# Minibinder variants against a Helicobacter CheX-like protein

The target was the chemotaxis phosphatase CheX-like domain-containing protein from Helicobacter.

Target sequence: MLEILQEAFGQVINDTMQMELECGEAELNLGYLSNIEMIYENQSRLKVTFVCSKEFLALMALQMLGDDDPDDLTLRDLSQEIANLTVGLSKVLAIKEGISFNISTPNIFGMGEFSTKECKSLNFRVANTSCSLYLHNF

Starting binder sequence: MSPEEKKEKLQKNLEQFKKDHPDLYAFAKEVVKNINDEEALKKELKRLYREFKKKYVILQLMLFKYFELAIAELFEEKMKQ

Predicted structure:
């Protein structure tokens, strides 16, 4: 699942921002938070939490909306939209691998700190901005 | 993808947007009529994004992206004249 999410997120960044997603090592724990649950046919659940730096979302606002001074509401909206686009594309890619799941409505939390204990992480950079994805079972 | 391949994909998708959403493309033309500088364009796009989000719930960001690209294309053509 991590590989599918990484591929999906890379494609979303290419399509939305015309930029390359680069893998990094540093975990981002503080930022705009959103999550989506993936609900499998056996009713098992995997939660994906997106932590996006303000700078990453500001870059996205500029590239997607022409907005060089985004407010908090815009940044929250973009945090939700990036999560929705990424997990939505992951669902499509997963079907090719024989994997089927349903998607919850994204939850948005605004700026906050995420506890990364016992999560698998994917850590990324877009230009000089950072974002991280965290996977955990329920 | 190379920068050239990314640009070609965007242009192809923009042309598809014009075909699939002729009413939005007509609206983009109306928006550009009354905008004469980049600062006014930025303000109007910010306002339009908020109205767009109120009407549409999911996967609307890509639709707004191509709407914005259409406006940018039309604005550049207007400013060359």
């Amino acid at each position: 699942m991590l590989e599918i999410l990484q591929e999906a997120f890379g494609q979303v960044i290419n399509d939305t921002m015309q930029m390359e997603l680069e893998c990094g090592e540093a975990e981002l724990n503080l930022g705009y938070l959103s999550n989506i649950e993936m609900i499998y046919e056996n009713q098992s659940r995997l939660k994906v939490t997106f932590v996006c730096s303000k700078e990453f979302l500001a870059l996205m606002a500029l590239q997607m909306l022409g907005d060089d001074d985004p407010d908090d509401l815009t940044l929250r909206d973009l945090s939700q939209e990036i999560a929705n686009l990424t997990v939505g594309l992951s669902k499509v890619l997963a079907i090719k691998e024989g994997i089927s799941f349903n998607i919850s409505t994204p939850n948005i939390f605004g700026m906050g700190e995420f506890s990364t204990k016992e999560c698998k992480s994917l850590n990324f950079r877009v230009a000089n901005t950072s974002c991280s994805l965290y996977l955990h079972n329920f | 993808m190379s920068p050239e391949e990314k640009k070609e994909k965007l242009q192809k998708n923009l042309e598809q947007f014009k075909k699939d959403h002729p009413d939005l493309y007509a609206f983009a033309k109306e928006v550009v009529k009354n905008i004469n500088d980049e600062e006014a364009l930025k303000k109007e796009l910010k306002r339009l994004y908020r109205e767009f989000k109120k009407k549409y719930v999911i996967l609307q960001l890509m639709l707004f992206k191509y709407f914005e690209l259409a406006i940018a294309e039309l604005f550049e053509e207007k400013m060359k004249q």

All structures and binding outcomes below were predicted by computation, and none was measured in an assay.

## Helix 3, the loop and helix 1

Variant R50V, modelled against the target, showed a loss in affinity relative to the starting design. Valine replaced a long, positive side chain in binder helix 3 with a short, branched one less suited to helices. Neither design could be placed reliably on the target, so no contact explained the loss. The start remained the template, meaning the best design so far and the basis for the next variant.

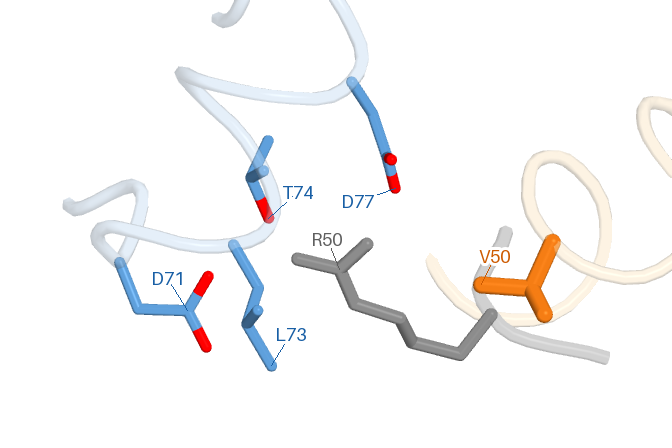
R50V is shown with target Asp71, Leu73, Thr74 and Asp77, with the old side chain in gray, the new one in orange and target residues in blue. The close-ups each come from a single predicted structure, whose polar contacts are dashed; the text goes by what most predictions agree on, which may be fewer bonds.

For Y49L/L59Y, binding was expected to be weaker than the template's. The pair removed an aromatic ring from binder helix 3 and added one to the following loop. With the binding mode uncertain before and after, neither mutation could be singled out.

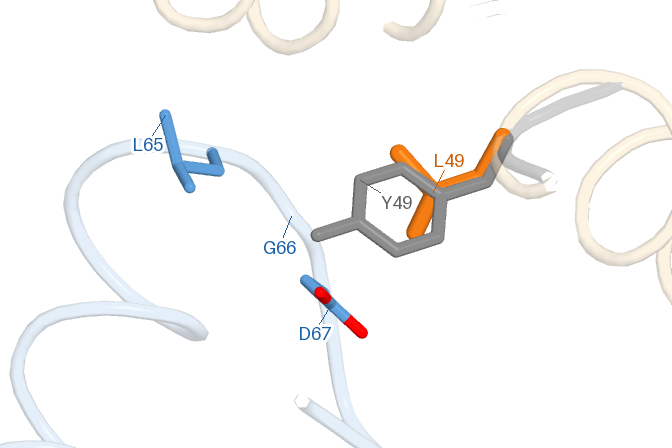
Y49L is shown with target Leu65, Gly66 and Asp67, with the old binder laid onto the new pose.

Under K6F/K9H, the predicted interface became weaker. Two lysines in binder helix 1 gave way to rings with little or no charge. Losing positive charge may have mattered, but neither model offered dependable contacts to support that idea.

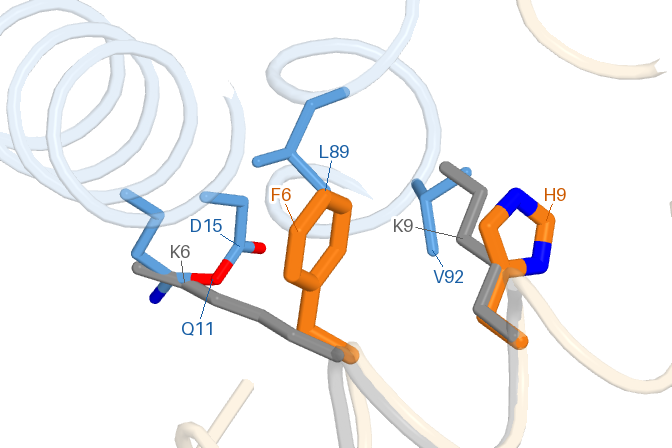
K6F/K9H is shown with target Gln11, Asp15, Leu89 and Val92, with the old binder overlaid on the new pose.

Variant L10S/K42Y gave a computed loss in affinity. It put a small polar residue in place of a leucine in binder helix 1, and an aromatic one in place of a lysine in helix 3. The binder's placement stayed unresolved, and either mutation could have been responsible.

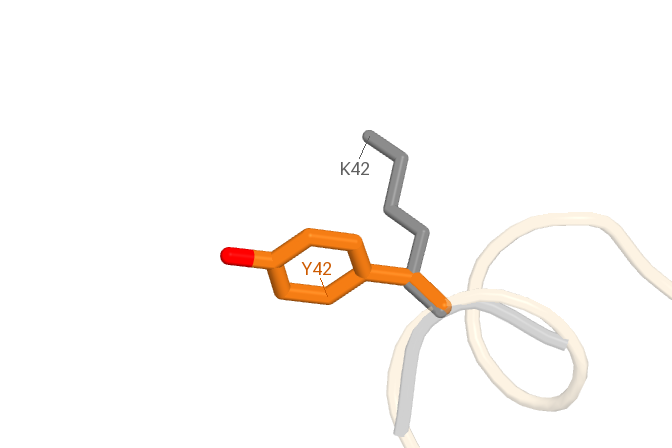
K42Y is shown with the old binder laid onto the new pose and no target residue near enough to draw.

## Along helices 3 and 4

With M62R, expected binding fell below the template's. A flexible, nonpolar methionine in binder helix 4 became a charged arginine. The position may prefer a hydrophobic side chain, although no trustworthy pose was available to check this.

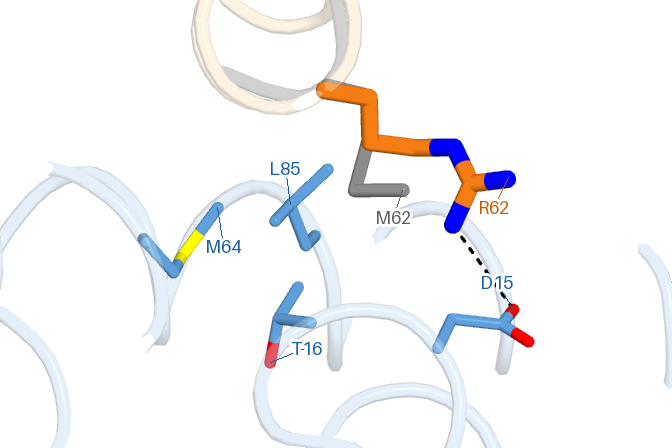
M62R is shown with target Asp15, Thr16, Met64 and Leu85.

K65S weakened the modelled interface. Serine lacks both the reach and the charge of lysine and is a poorer helix former. Any of these differences could have counted in binder helix 4, whose contacts remained undefined.

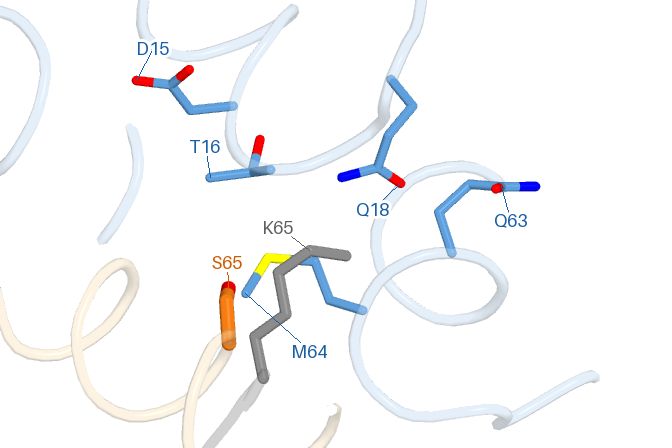
K65S is shown with target Asp15, Thr16, Gln18, Gln63 and Met64.

Variant K46Y lost predicted affinity. It exchanged a flexible, positive side chain in binder helix 3 for a bulky, neutral ring. Neither residue had a reliable target partner, so the effects of charge and shape could not be separated.

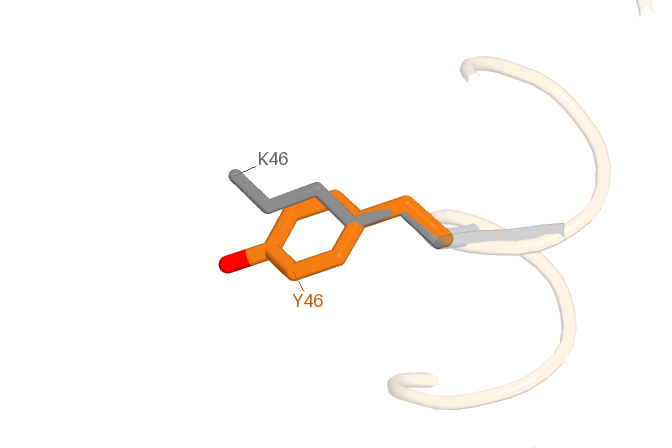
K46Y is shown with the old binder overlaid on the new pose and no target residue within drawing range.

For K46N/K53R, binding was predicted to be weaker than the template's. Within binder helix 3, position 46 became shorter and neutral, while position 53 kept its charge. The poses were uncertain, but this result and K46Y were both consistent with a useful positive charge at position 46.

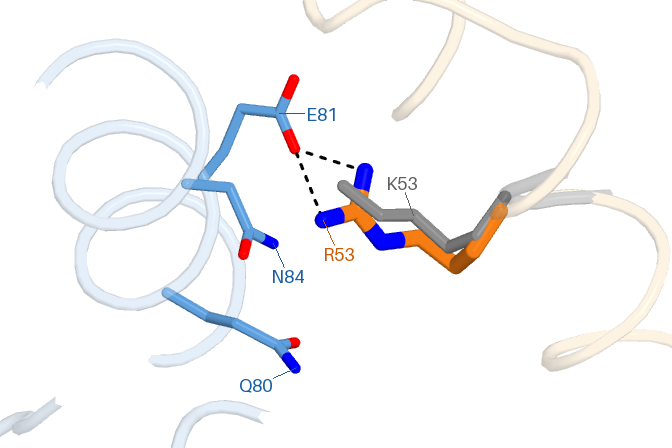
K53R is shown with target Gln80, Glu81 and Asn84, with the old binder laid onto the new pose.

Under Y49R, the computed interface grew weaker. Arginine replaced the broad aromatic surface of binder Tyr49 in helix 3 with a flexible, charged chain. Poorer packing was a possible cause, though the models did not establish what either residue touched.

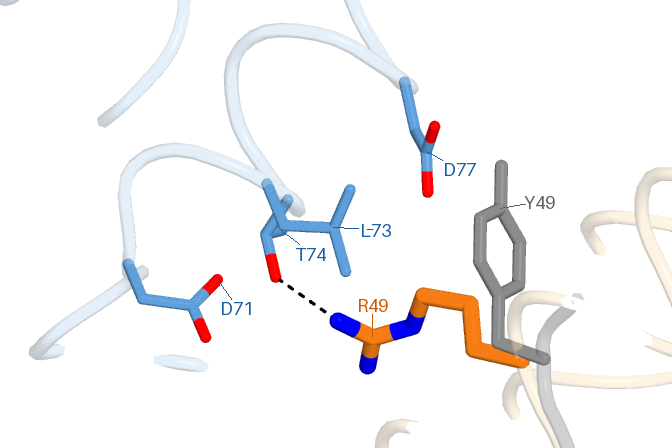
Y49R is shown with target Asp71, Leu73, Thr74 and Asp77, with the old binder superimposed on the new pose.

Variant F64Y showed a loss in modelled affinity. It added only a hydroxyl to a ring in binder helix 4. Burying a hydroxyl without a hydrogen-bond partner is costly, but without a settled pose that explanation remained a guess.

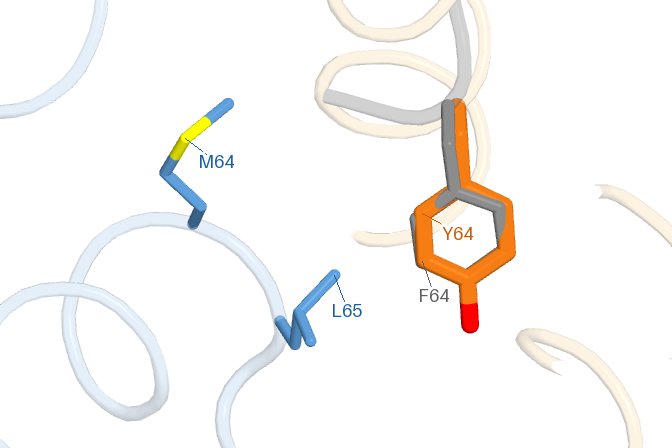
F64Y is shown with target Met64 and Leu65.

For K6I/M62L, expected binding was about on par with the template's, and the pair was not carried forward. Binder helix 1 lost a charge, while position 62 in helix 4 stayed hydrophobic. Set beside M62R, this suggested that leucine was better tolerated than arginine. Contacts were still unclear, however, and the two mutations might have offset each other.

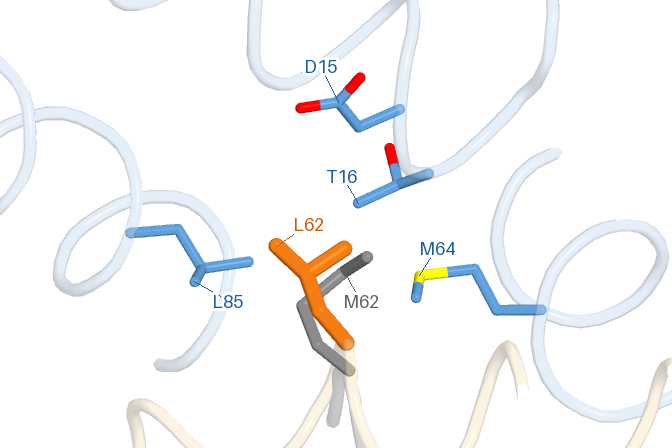
M62L is shown with target Asp15, Thr16, Met64 and Leu85.

K53L made the predicted interface weaker. Leucine generally suits a helix, so the loss of charge from binder helix 3 seemed a likelier cause than disrupted folding. Neither complex was defined well enough to confirm it.

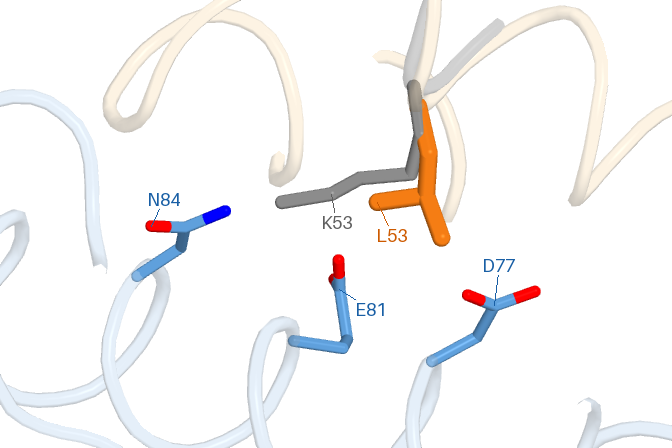
K53L is shown with target Asp77, Glu81 and Asn84, with the old binder laid onto the new pose.

Variant Y49F brought a drop in computed affinity. It kept the ring in binder helix 3 and removed only the hydroxyl. No dependable contact explained this, but together with the arginine and leucine variants it suggested that position 49 favored the whole tyrosine side chain.

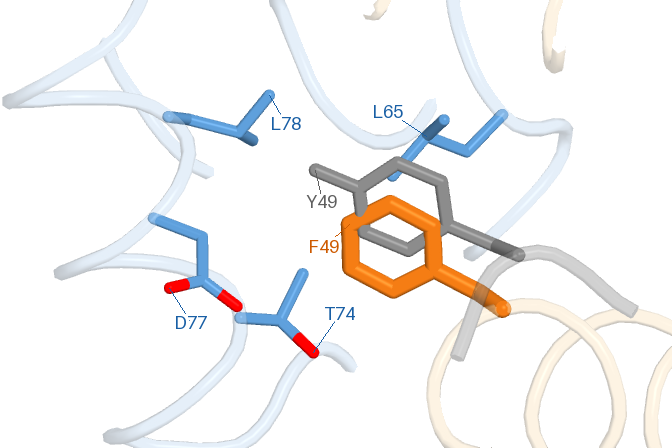
Y49F is shown with target Leu65, Thr74, Asp77 and Leu78.

With K42N, binding was expected to fall short of the template's. Asparagine kept this site in binder helix 3 polar but gave up length and charge. Polarity alone was apparently not enough, although the binding mode was again uncertain.

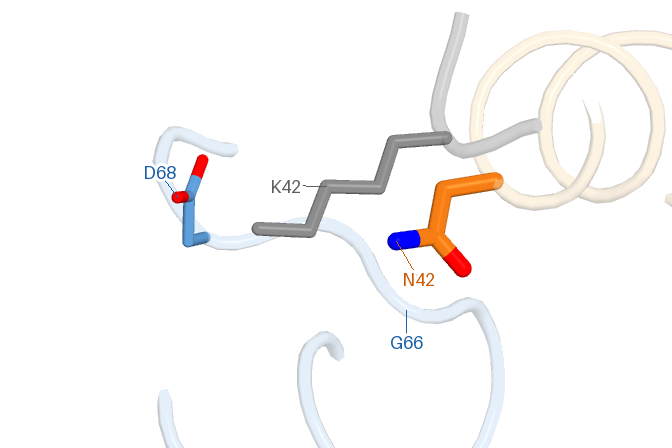
K42N is shown with target Gly66 and Asp68.

## The loop and the helix before it

Under L59G, the predicted interface became far stronger, and this variant became the template. With leucine in the loop, the binder had no reliable placement. With glycine it took up a defined pose, in which the backbone of Gly59 hydrogen-bonded to Glu81 on a target helix.

Glycine has no side chain and can adopt backbone angles that are unfavorable for other residues. Removing the leucine may therefore have cleared an obstruction, or let the loop turn so that its backbone could reach the target glutamate.

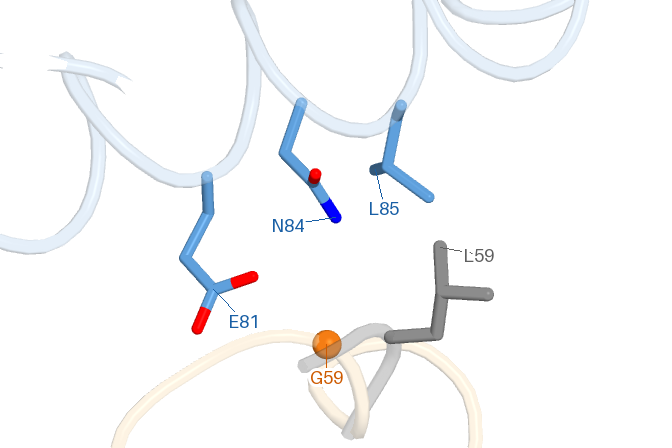
L59G is shown with target Glu81, Asn84 and Leu85.

Variant K42Y, built on the new template, showed a large loss in predicted affinity and was dropped. Binder Lys42 in helix 3 had rested against Asp68 in a target loop and formed a salt bridge with it. With tyrosine there, the binder could no longer be placed with confidence.

A neutral ring cannot replace that charge pairing, and its bulk may also have fitted poorly against the loop. A need for positive charge here would also agree with the earlier results for K42N and L10S/K42Y.

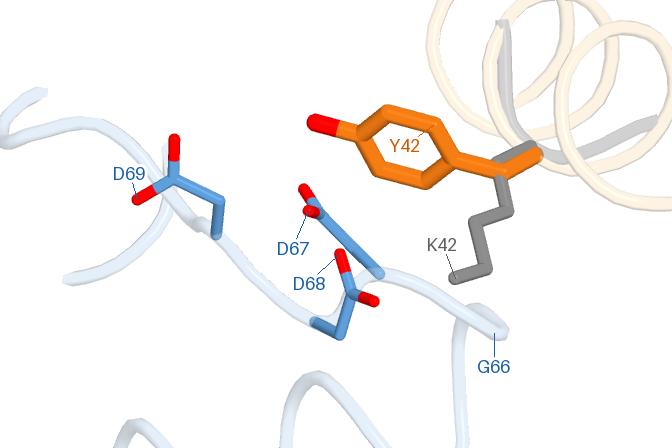
K42Y is shown with target Gly66, Asp67, Asp68 and Asp69, with the variant laid onto the earlier design's pose.

## Helix 4, helix 1 and the loop

For E68Y, binding was expected to be stronger than the template's, and the mutation was carried forward with L59G. Binder Glu68 in helix 4 had lain against target Leu65 and Gly66. Tyr68 kept those contacts and also reached target Met64.

An aromatic ring probably covered this nonpolar patch better than a carboxylate did. Removing a negative charge near the target's acidic loop may have helped as well.

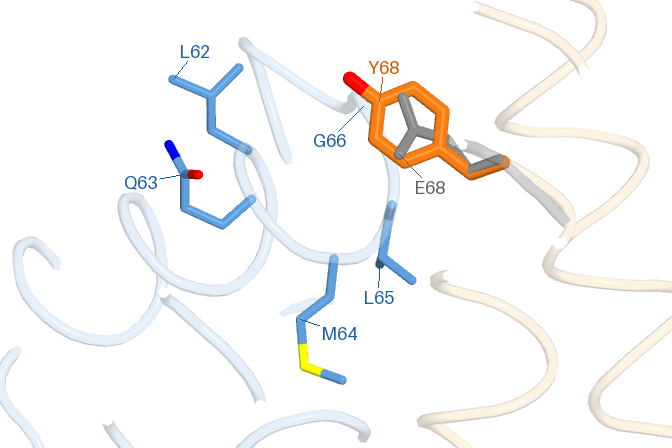
E68Y is shown with target Leu62, Gln63, Met64, Leu65 and Gly66.

Under K9D/V57G, the modelled interface became stronger, and both mutations joined the template. Binder Lys9 in helix 1 had formed a salt bridge with target Asp15, whereas Asp9 made no lasting contact. In the binder loop, Val57 had no consistent target partner, and Gly57 only grazed target Glu81. Elsewhere, binder Lys65 gained a hydrogen bond to the backbone of target Asp15, while losing its packing against target Thr16 and its hydrogen bond to the backbone of target Gln63.

These contacts did not readily explain the gain. A second glycine may have eased the loop and allowed helix 4 to settle differently, but neither mutation was tried alone, so the credit stayed with the pair.

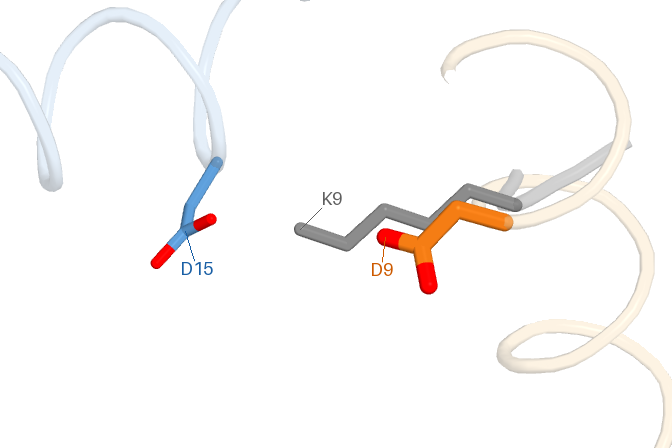
K9D is shown with target Asp15.

## The whole interface

The best design overall was K9D/V57G/L59G/E68Y. It had a confidently modelled interface and was predicted to bind far better than the start.

Final binder sequence: MSPEEKKEDLQKNLEQFKKDHPDLYAFAKEVVKNINDEEALKKELKRLYREFKKKYGIGQLMLFKYFYLAIAELFEEKMKQ

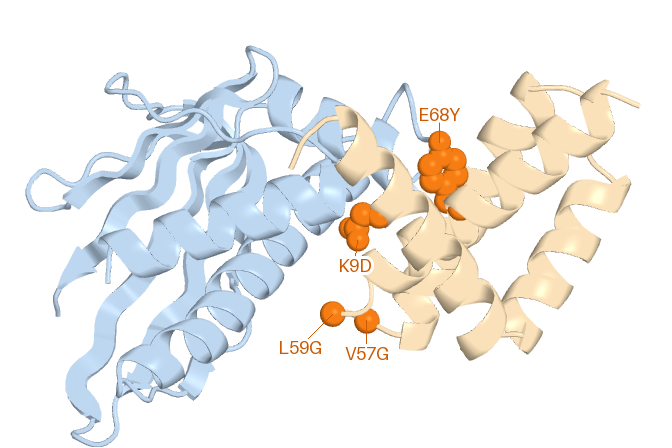
The final complex is shown with the target in pale blue, the binder in pale orange and the side chains that differ from the start as orange spheres.

The predictions favored long, positive side chains on binder helix 3, facing the target's acidic residues. In the final model, binder Lys42, Lys46, Arg50 and Lys53 formed salt bridges with target Asp68, Asp67, Asp71 and Glu81, respectively. Every variant that removed one of these charges fared worse, although only the Lys42 loss was also tested from a defined pose. On helix 1, binder Lys6 paired with target Glu20 and joined binder Leu10 against target Gln18, while the salt bridge from position 9 was dispensable alongside V57G.

Around target Met64 and Leu65, the models favored aromatic and nonpolar side chains. Binder Tyr49, Phe64 and Tyr68 met target Leu65, and binder Leu61 and Tyr68 covered target Met64. Nearby, binder Met62 lay against target Asp15 and Thr16, and binder Lys65 had the reach to hydrogen-bond to both of their backbones.

In the binder loop, the predictions favored glycine at position 59 against target Glu81, with the neighboring Ile58 resting on target Gln80, Asn84 and Pro106. They argued against a bulky residue at binder position 59, neutral replacements for the four basic residues of helix 3 named above, arginine at 62, serine at 65, and even conservative tyrosine–phenylalanine exchanges at 49 and 64.